# A helical minibinder for methylated-DNA--[protein]-cysteine S-methyltransferase

The target was methylated-DNA--[protein]-cysteine S-methyltransferase, a DNA repair protein that removes alkyl groups from guanine.

Target sequence: MGDFISKVLKIVKKIPKGKTTTYKKIAIKLGNPNLARAVGNALNKNPNPIKIPCHRVVRSNGFAGGYVSGTTRKIYLLKKEGIEFEGEKILNCVVSNV

Starting binder, 81 residues: SMERRIIKIGVKIAKIYAKEIESFNIKELKAVKSFLNSVLNFIDRFMPRNGSDKEIEEYYEFLEDLYFDARDLIYEKKAKQ

Folding the sequences together gives this model.
Amino acid sequence: MGDFISKVLKIVKKIPKGKTTTYKKIAIKLGNPNLARAVGNALNKNPNPIKIPCHRVVRSNGFAGGYVSGTTRKIYLLKKEGIEFEGEKILNCVVSNV
Amino acid sequence: SMERRIIKIGVKIAKIYAKEIESFNIKELKAVKSFLNSVLNFIDRFMPRNGSDKEIEEYYEFLEDLYFDARDLIYEKKAKQ
Repeated sequence: MGDFISKVLKIVKKIPKGKTTTYKKIAIKLGNPNLARAVGNALNKNPNPIKIPCHRVVRSNGFAGGYVSGTTRKIYLLKKEGIEFEGEKILNCVVSNV
Repeated sequence: SMERRIIKIGVKIAKIYAKEIESFNIKELKAVKSFLNSVLNFIDRFMPRNGSDKEIEEYYEFLEDLYFDARDLIYEKKAKQ
């Protein structure tokens, strides 16, 4: 696993149930806000989606965004954890400081 | 500036893609994503990062958002295969 991918997954592992962060916020934590796209790519290489909760990483525009098992599955998982939605958009912005 | 002109052309093309993006197949979406990535990388390399250029920041935001739209559509279409 690449060093960048490991750093991204370490941050994601710390996002608590019921909270989210964004691709851009993870990029900022890694020292460069221009890494949001690379963060998205790293999350797709997550070897353990049960233990590393990549579904808790959402878009800055408030939409849940994509997931390896589809957006509907991602929204279902987030709703089960207490996140409220209007369609595909998050209503209660509970953001982790990761 | 030449850099600004190049970026404006990229944004014009991206706006055309944005109108059709939901109808594209996976191959087309991958090409759109690659194009958007190239324009965003050009901005990363050649433009200030301090937020003072509101026009460039708006272009970056639009291009990045569309990049994630394309990415998300690829995953959605793959999940249905």

The site on the target combined a helical surface, bearing Tyr23, Ala36, Arg37, Gly40, Asn41 and Asn44, with loops carrying Asn34, Arg59 and Gly65 through Gly70. The binder met it with its second and third helices. Every structure described here, and every gain, loss or lack of change, was computed rather than measured. Each candidate was made from, and compared with, the best design up to that point, called the template.

## The third helix

With Asp65Ser+Phe68Leu, predicted affinity fell sharply. In the template, Asp65 formed a salt bridge with the target's Arg59, while Phe68 lay against the target's Tyr23, Ala36, Arg37 and Arg59. The candidate could not be placed reliably, and the effects of its two substitutions could not be separated.

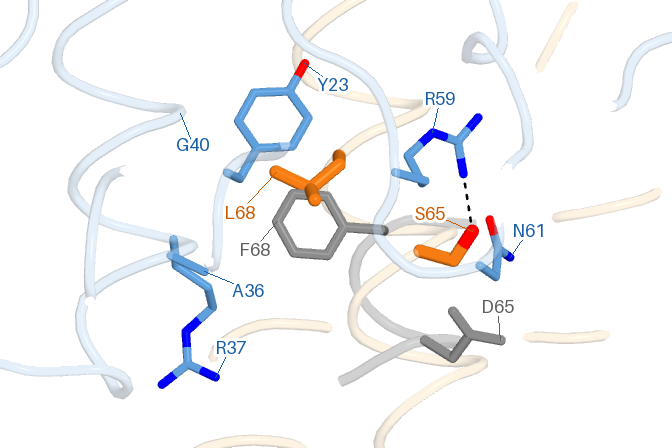
Asp65Ser+Phe68Leu, with old side chains in gray, new ones in orange and target residues, including Tyr23, Arg37 and Arg59, in blue. Here and below, any dashes link polar atoms that lie close in one sampled model; the text goes by what most predictions agree on, which may be fewer bonds.

Phe68Tyr gave a much weaker predicted binder than the template. No dependable complex emerged, so it could only be inferred that the added hydroxyl was hard to accommodate where the phenylalanine ring had been packed.

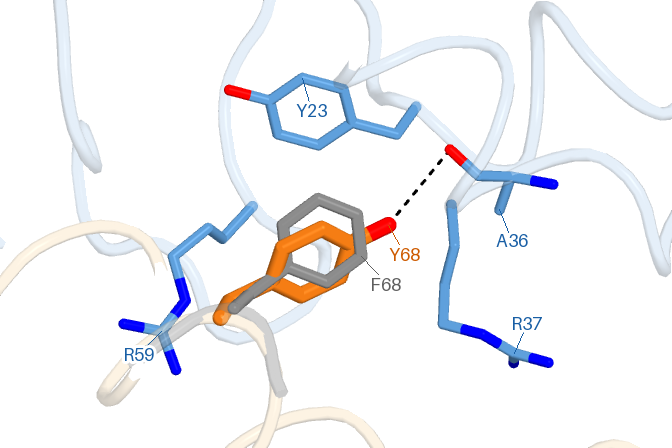
Phe68Tyr beside the target's Tyr23, Ala36, Arg37 and Arg59.

The next substitution was Tyr67Trp, and the modelled hold on the target tightened. The binder's tyrosine had rested on the target's Arg37, and the larger indole kept that contact while reaching the target's Asn41. The broader packing probably accounted for the gain, and this candidate became the template.

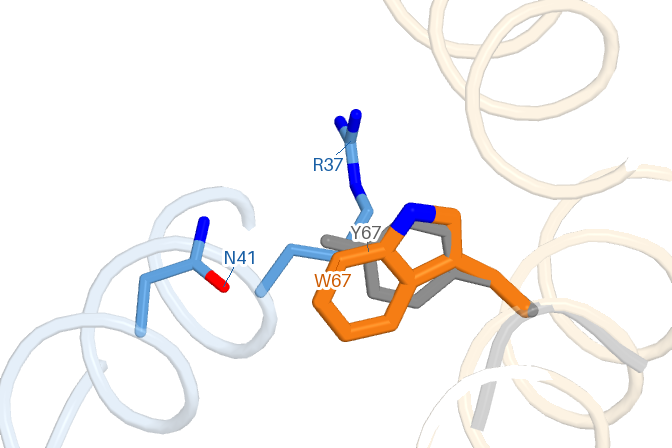
Tyr67Trp with the target's Arg37 and Asn41.

According to the model, Tyr75Leu greatly enhanced binding. Tyr75 had hydrogen-bonded to the target's Asn44 and touched its Gly66 and Tyr67. Leucine left Asn44 and lay along the target loop from Gly66 to Val68. A compact nonpolar side chain apparently suited that loop well enough to outweigh the lost bond, and another between binder Asn41 and target Arg37. Leu75 was carried forward.

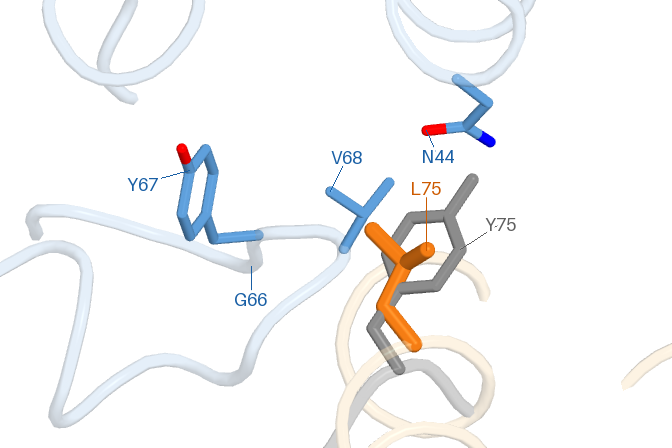
Tyr75Leu with the target's Asn44, Gly66, Tyr67 and Val68.

## Around the target's Arg37 and Arg59

For predicted binding, Leu40Val was neutral. On the second helix, valine leaned on the target's Arg37 as leucine had. That arginine lost its salt bridge to binder Asp44 but gained one to binder Glu64 and a hydrogen bond to binder Asn41, perhaps an even exchange. The template kept Leu40.

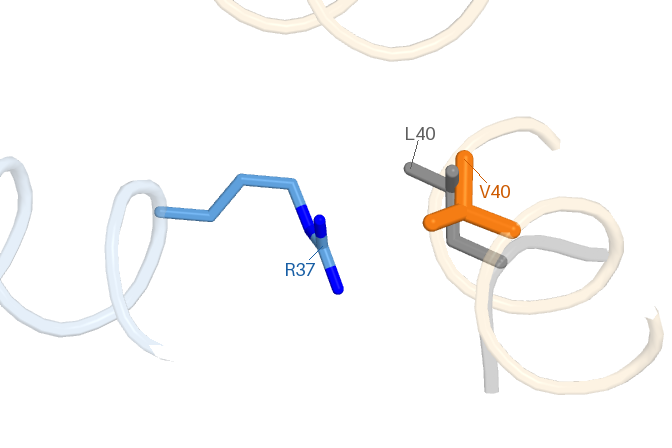
Leu40Val next to the target's Arg37.

With Arg71His, computed affinity stayed about the same. The smaller side chain, on the third helix, preserved hydrogen bonds to the target's Asn44 and Gly40 backbone, losing contact with target Tyr23 but touching target Asn41. The preserved bonds may have been the more useful ones. Arg71 remained in the template.

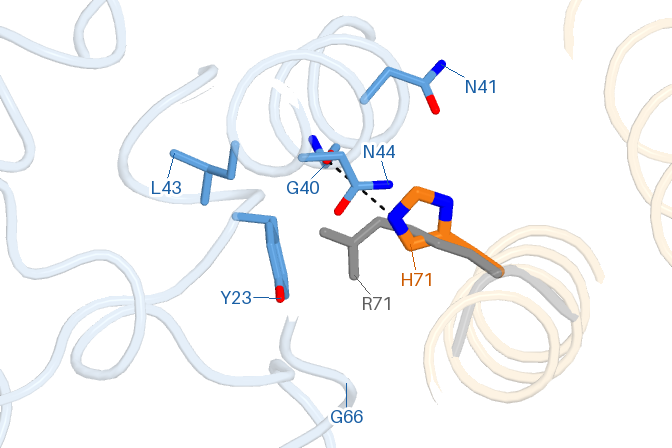
Arg71His among the target's Tyr23, Gly40, Asn41 and Asn44.

Asp65Gln was predicted to bind about as well as the template. Glutamine gave up the salt bridge to the target's Arg59 but kept the backbone hydrogen bond, and it also bonded to the target's Ser60 and Asn61. Neutral polar contacts seemed able to stand in for the charge. The substitution was not adopted.

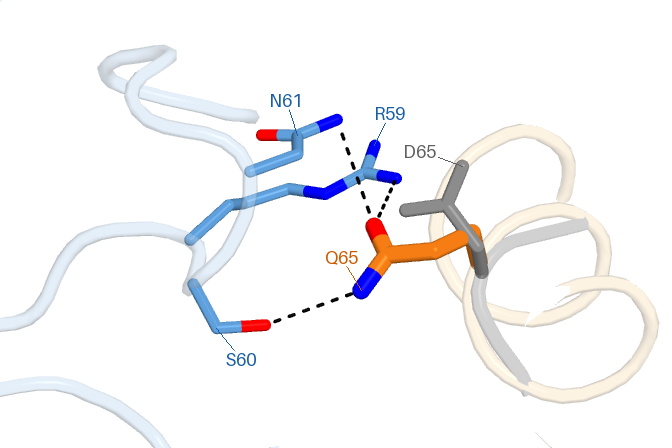
Asp65Gln with the target's Arg59, Ser60 and Asn61.

The substitution Asp44Phe left the modelled hold neither tighter nor looser. The ring, on the second helix, still touched the target's Asn34, but lacked aspartate's hydrogen bond to it and salt bridge to target Arg37. Binder Asn41 picked up bonds to both, possibly in compensation, while binder Arg49 lost its bond to Asn34. The template was unchanged.

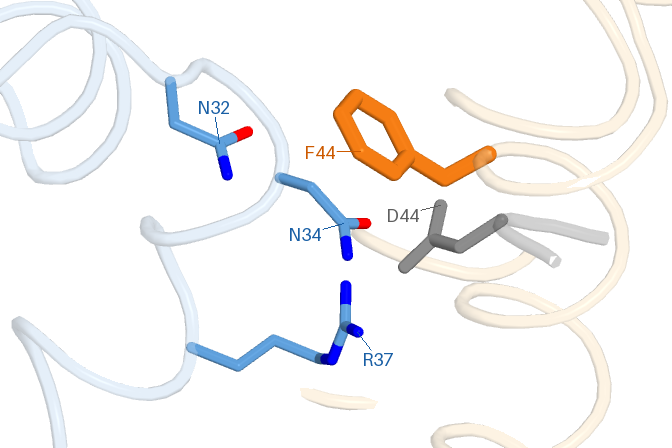
Asp44Phe near the target's Asn32, Asn34 and Arg37.

By the model's account, Phe68Met greatly diminished binding. Methionine reached the target's Tyr23, Ala36 and Arg59 but not its Arg37, and binder Asp65 lost a hydrogen bond to target Asn61. A flexible chain was presumably a poor replacement for a broad, flat ring.

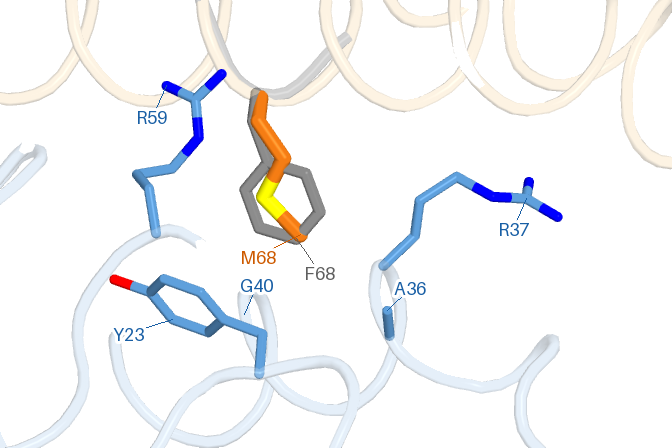
Phe68Met among the target's Tyr23, Ala36, Arg37 and Arg59.

As far as predicted binding went, Asp44Ile+Glu76Asp was beneficial. Isoleucine retained only the packing against the target's Asn34, while Asp76, on the third helix, bonded to the target's Thr71 as glutamate had. Binder Asn41 regained its bond to target Arg37, whereas binder Tyr60 and Glu64 lost their links to target Arg37 and Lys24, respectively. These contacts did not explain the gain, and neither substitution could be credited alone. Both entered the template.

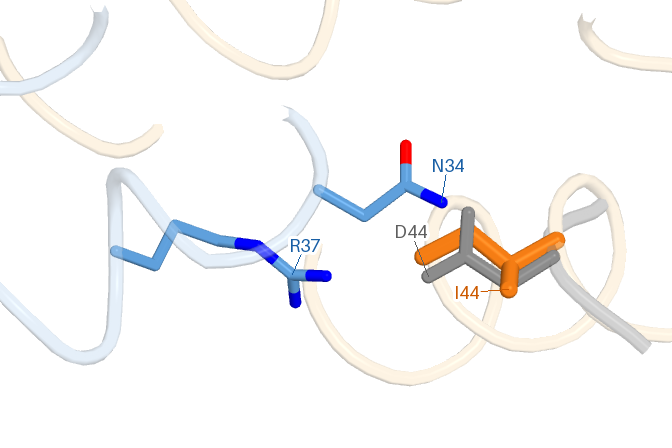
Asp44Ile beside the target's Asn34 and Arg37.

With Asp65Asn, expected affinity hardly moved. The amide lost the salt bridge to the target's Arg59, but the backbone hydrogen bond survived. Charge here again looked dispensable, perhaps because binder Asp69 and Asp72 also paired with that arginine. The template retained Asp65.

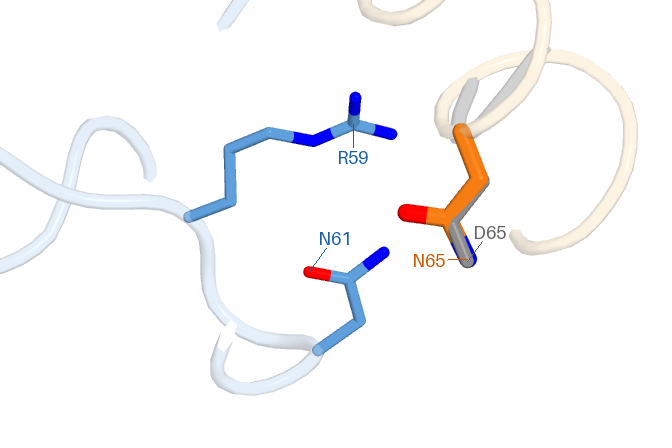
Asp65Asn with the target's Arg59 and Asn61.

Ile44Phe+Trp67Tyr gave a weaker predicted binder than the template. Phenylalanine added contact with the target's Asn32, tyrosine fell short of the target's Asn41, and nearby hydrogen bonds rearranged. The loss agreed with the earlier advantage of tryptophan, although the paired substitutions left the cause uncertain.

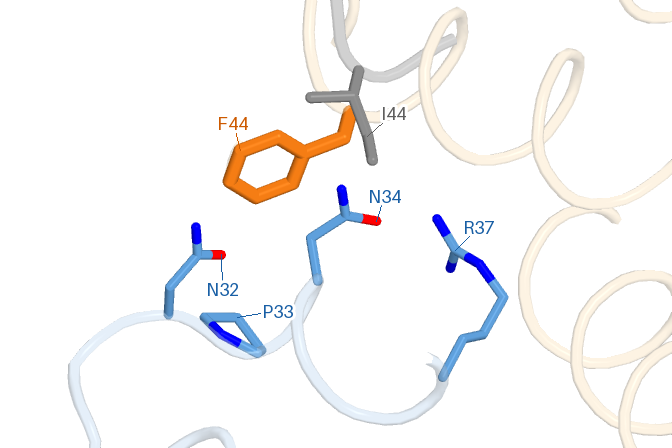
Ile44Phe with the target's Asn32, Pro33, Asn34 and Arg37.

## The target's helical surface and flanking loops

The next substitution was Arg71Ile, and the computed hold became far looser. Arginine had hydrogen-bonded to the target's Tyr23, Asn44 and Gly40 backbone. The candidate had no trustworthy bound arrangement, but the contrast with histidine suggested that this position needed a side chain capable of hydrogen bonding.

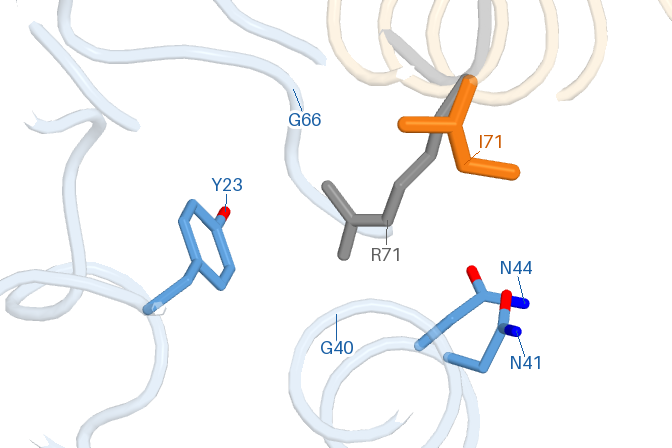
Arg71Ile among the target's Tyr23, Gly40, Asn41 and Asn44.

The model indicated that Asn37Gln+Trp67Phe severely reduced binding. In the template, both binder positions engaged the target's Arg37, Asn37 by a hydrogen bond from the second helix and Trp67 by packing. The longer amide or the smaller ring might have disturbed this arrangement, but the modelled complex was too uncertain to tell.

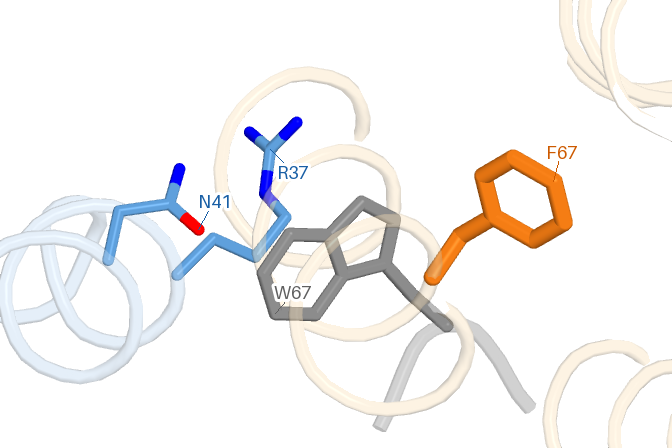
Trp67Phe, overlaid on the template's pose, with the target's Arg37 and Asn41.

For predicted binding, Leu75Trp was detrimental. Tryptophan kept leucine's contacts in this template, with the target's Asn44, Gly66 and Tyr67, and added packing on target Val68 and a hydrogen bond to Asn44. The contacts alone did not explain the loss, but as with tyrosine, a bulky aromatic group seemed to fit less well than leucine.

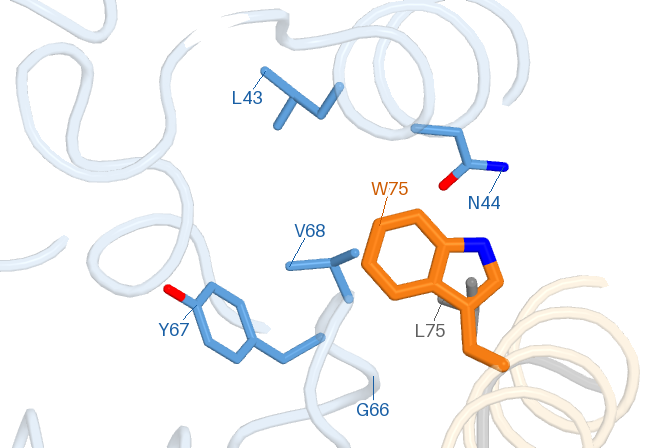
Leu75Trp with the target's Asn44, Gly66, Tyr67 and Val68.

With Glu64Lys+Leu75Gly, predicted affinity dropped steeply, and no reliable placement was found. Glu64, on the third helix, had only grazed the target's Ala36, but lysine would have brought positive charge toward an already basic surface. Glycine removed leucine's packing surface and may have loosened the helix. Either substitution could have been responsible.

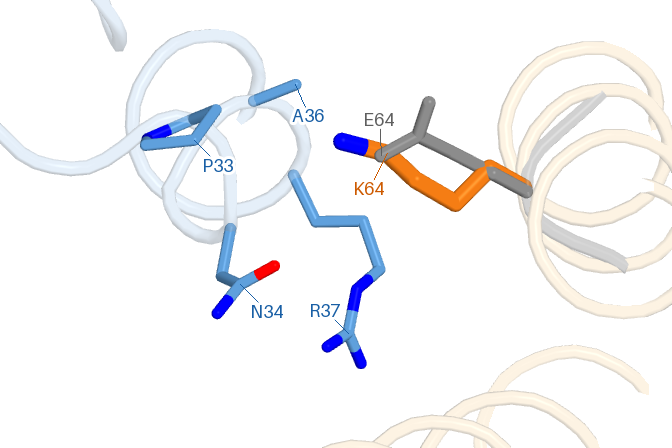
Glu64Lys, overlaid on the template's pose, near the target's Pro33, Asn34, Ala36 and Arg37.

Phe68Tyr, tried again on the current template, gave a weaker predicted binder. This time a complex could be modelled, in which tyrosine kept the ring's contacts and added hydrogen bonds to the backbone of the target's Ala36 and Gly40. Those bonds perhaps failed to repay the cost of stripping water from the hydroxyl.

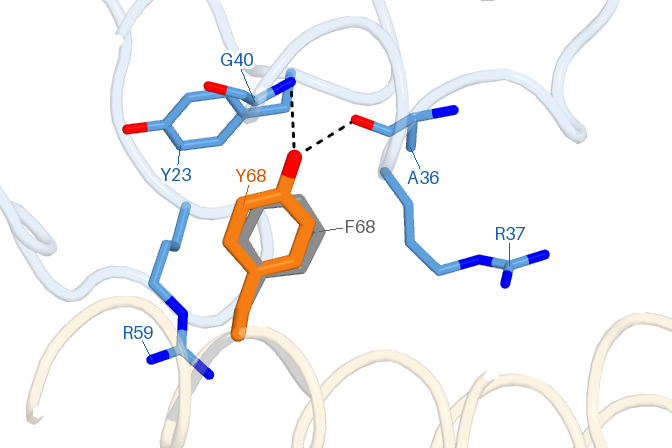
Phe68Tyr among the target's Tyr23, Ala36, Arg37, Gly40 and Arg59.

The substitutions Lys8Arg+Ala31Ser made the modelled hold far looser. Neither Lys8, on the binder's first helix, nor Ala31, on its second, had been in steady contact with the target, and the candidate found no convincing position. Contacts offered no explanation, though an effect on the binder's own fold was possible.

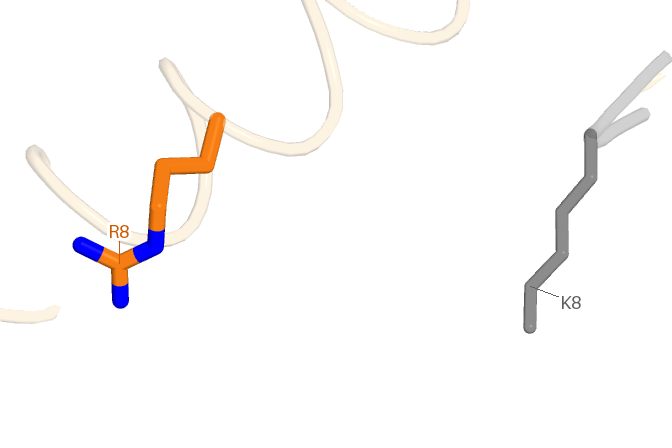
Lys8Arg, overlaid on the template's pose, with no target residue near enough to be drawn.

According to the model, Phe68Ile greatly weakened binding. Isoleucine touched the target's Tyr23 and Arg59 but lost its Ala36 and Arg37. As with methionine, nonpolar character without the ring's shape appeared insufficient.

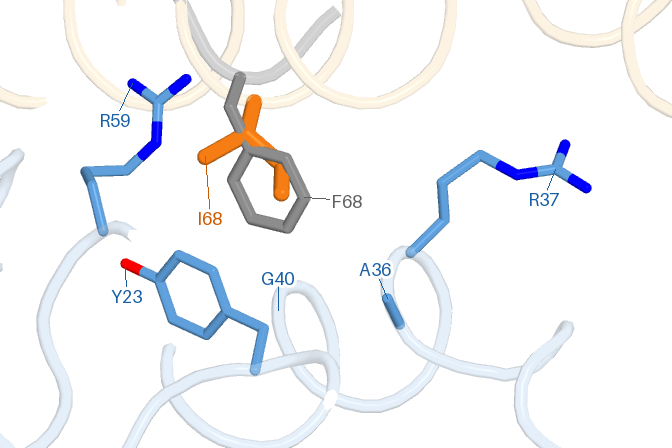
Phe68Ile among the target's Tyr23, Ala36, Arg37 and Arg59.

## The interface as a whole

The best design carried Asp44Ile+Tyr67Trp+Tyr75Leu+Glu76Asp and was predicted to bind far better than the starting binder, with a confidently modelled interface.

Final binder: SMERRIIKIGVKIAKIYAKEIESFNIKELKAVKSFLNSVLNFIIRFMPRNGSDKEIEEYYEFLEDLWFDARDLILDKKAKQ

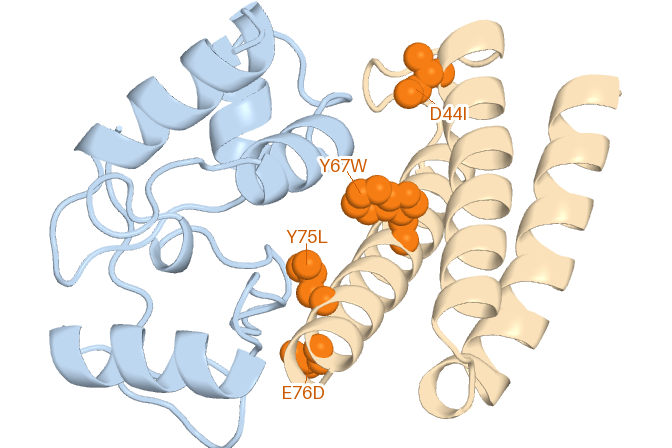
The final complex, with the target in pale blue, the binder in pale orange and side chains that differed from the start as orange spheres.

The predictions favored an interface carried mainly by the binder's third helix. They called for phenylalanine at position 68, tryptophan at 67 to span the target's Arg37 and Asn41, a hydrogen-bonding arginine or histidine at 71, and leucine at 75 against the target's Gly66 loop. Binder Asp69 and Asp72 paired with target Arg59 but were never varied, and Ile44 and Asp76 were favored as a pair. Binder position 65 tolerated neutral amides, and position 40 accepted valine.

The predictions argued against tyrosine, methionine or isoleucine at binder position 68, isoleucine at 71 and large aromatic groups at 75, and against assuming that positions away from the interface were free to change. At positions 68 and 75, a well-fitting nonpolar side chain appeared to count for more than additional hydrogen bonds.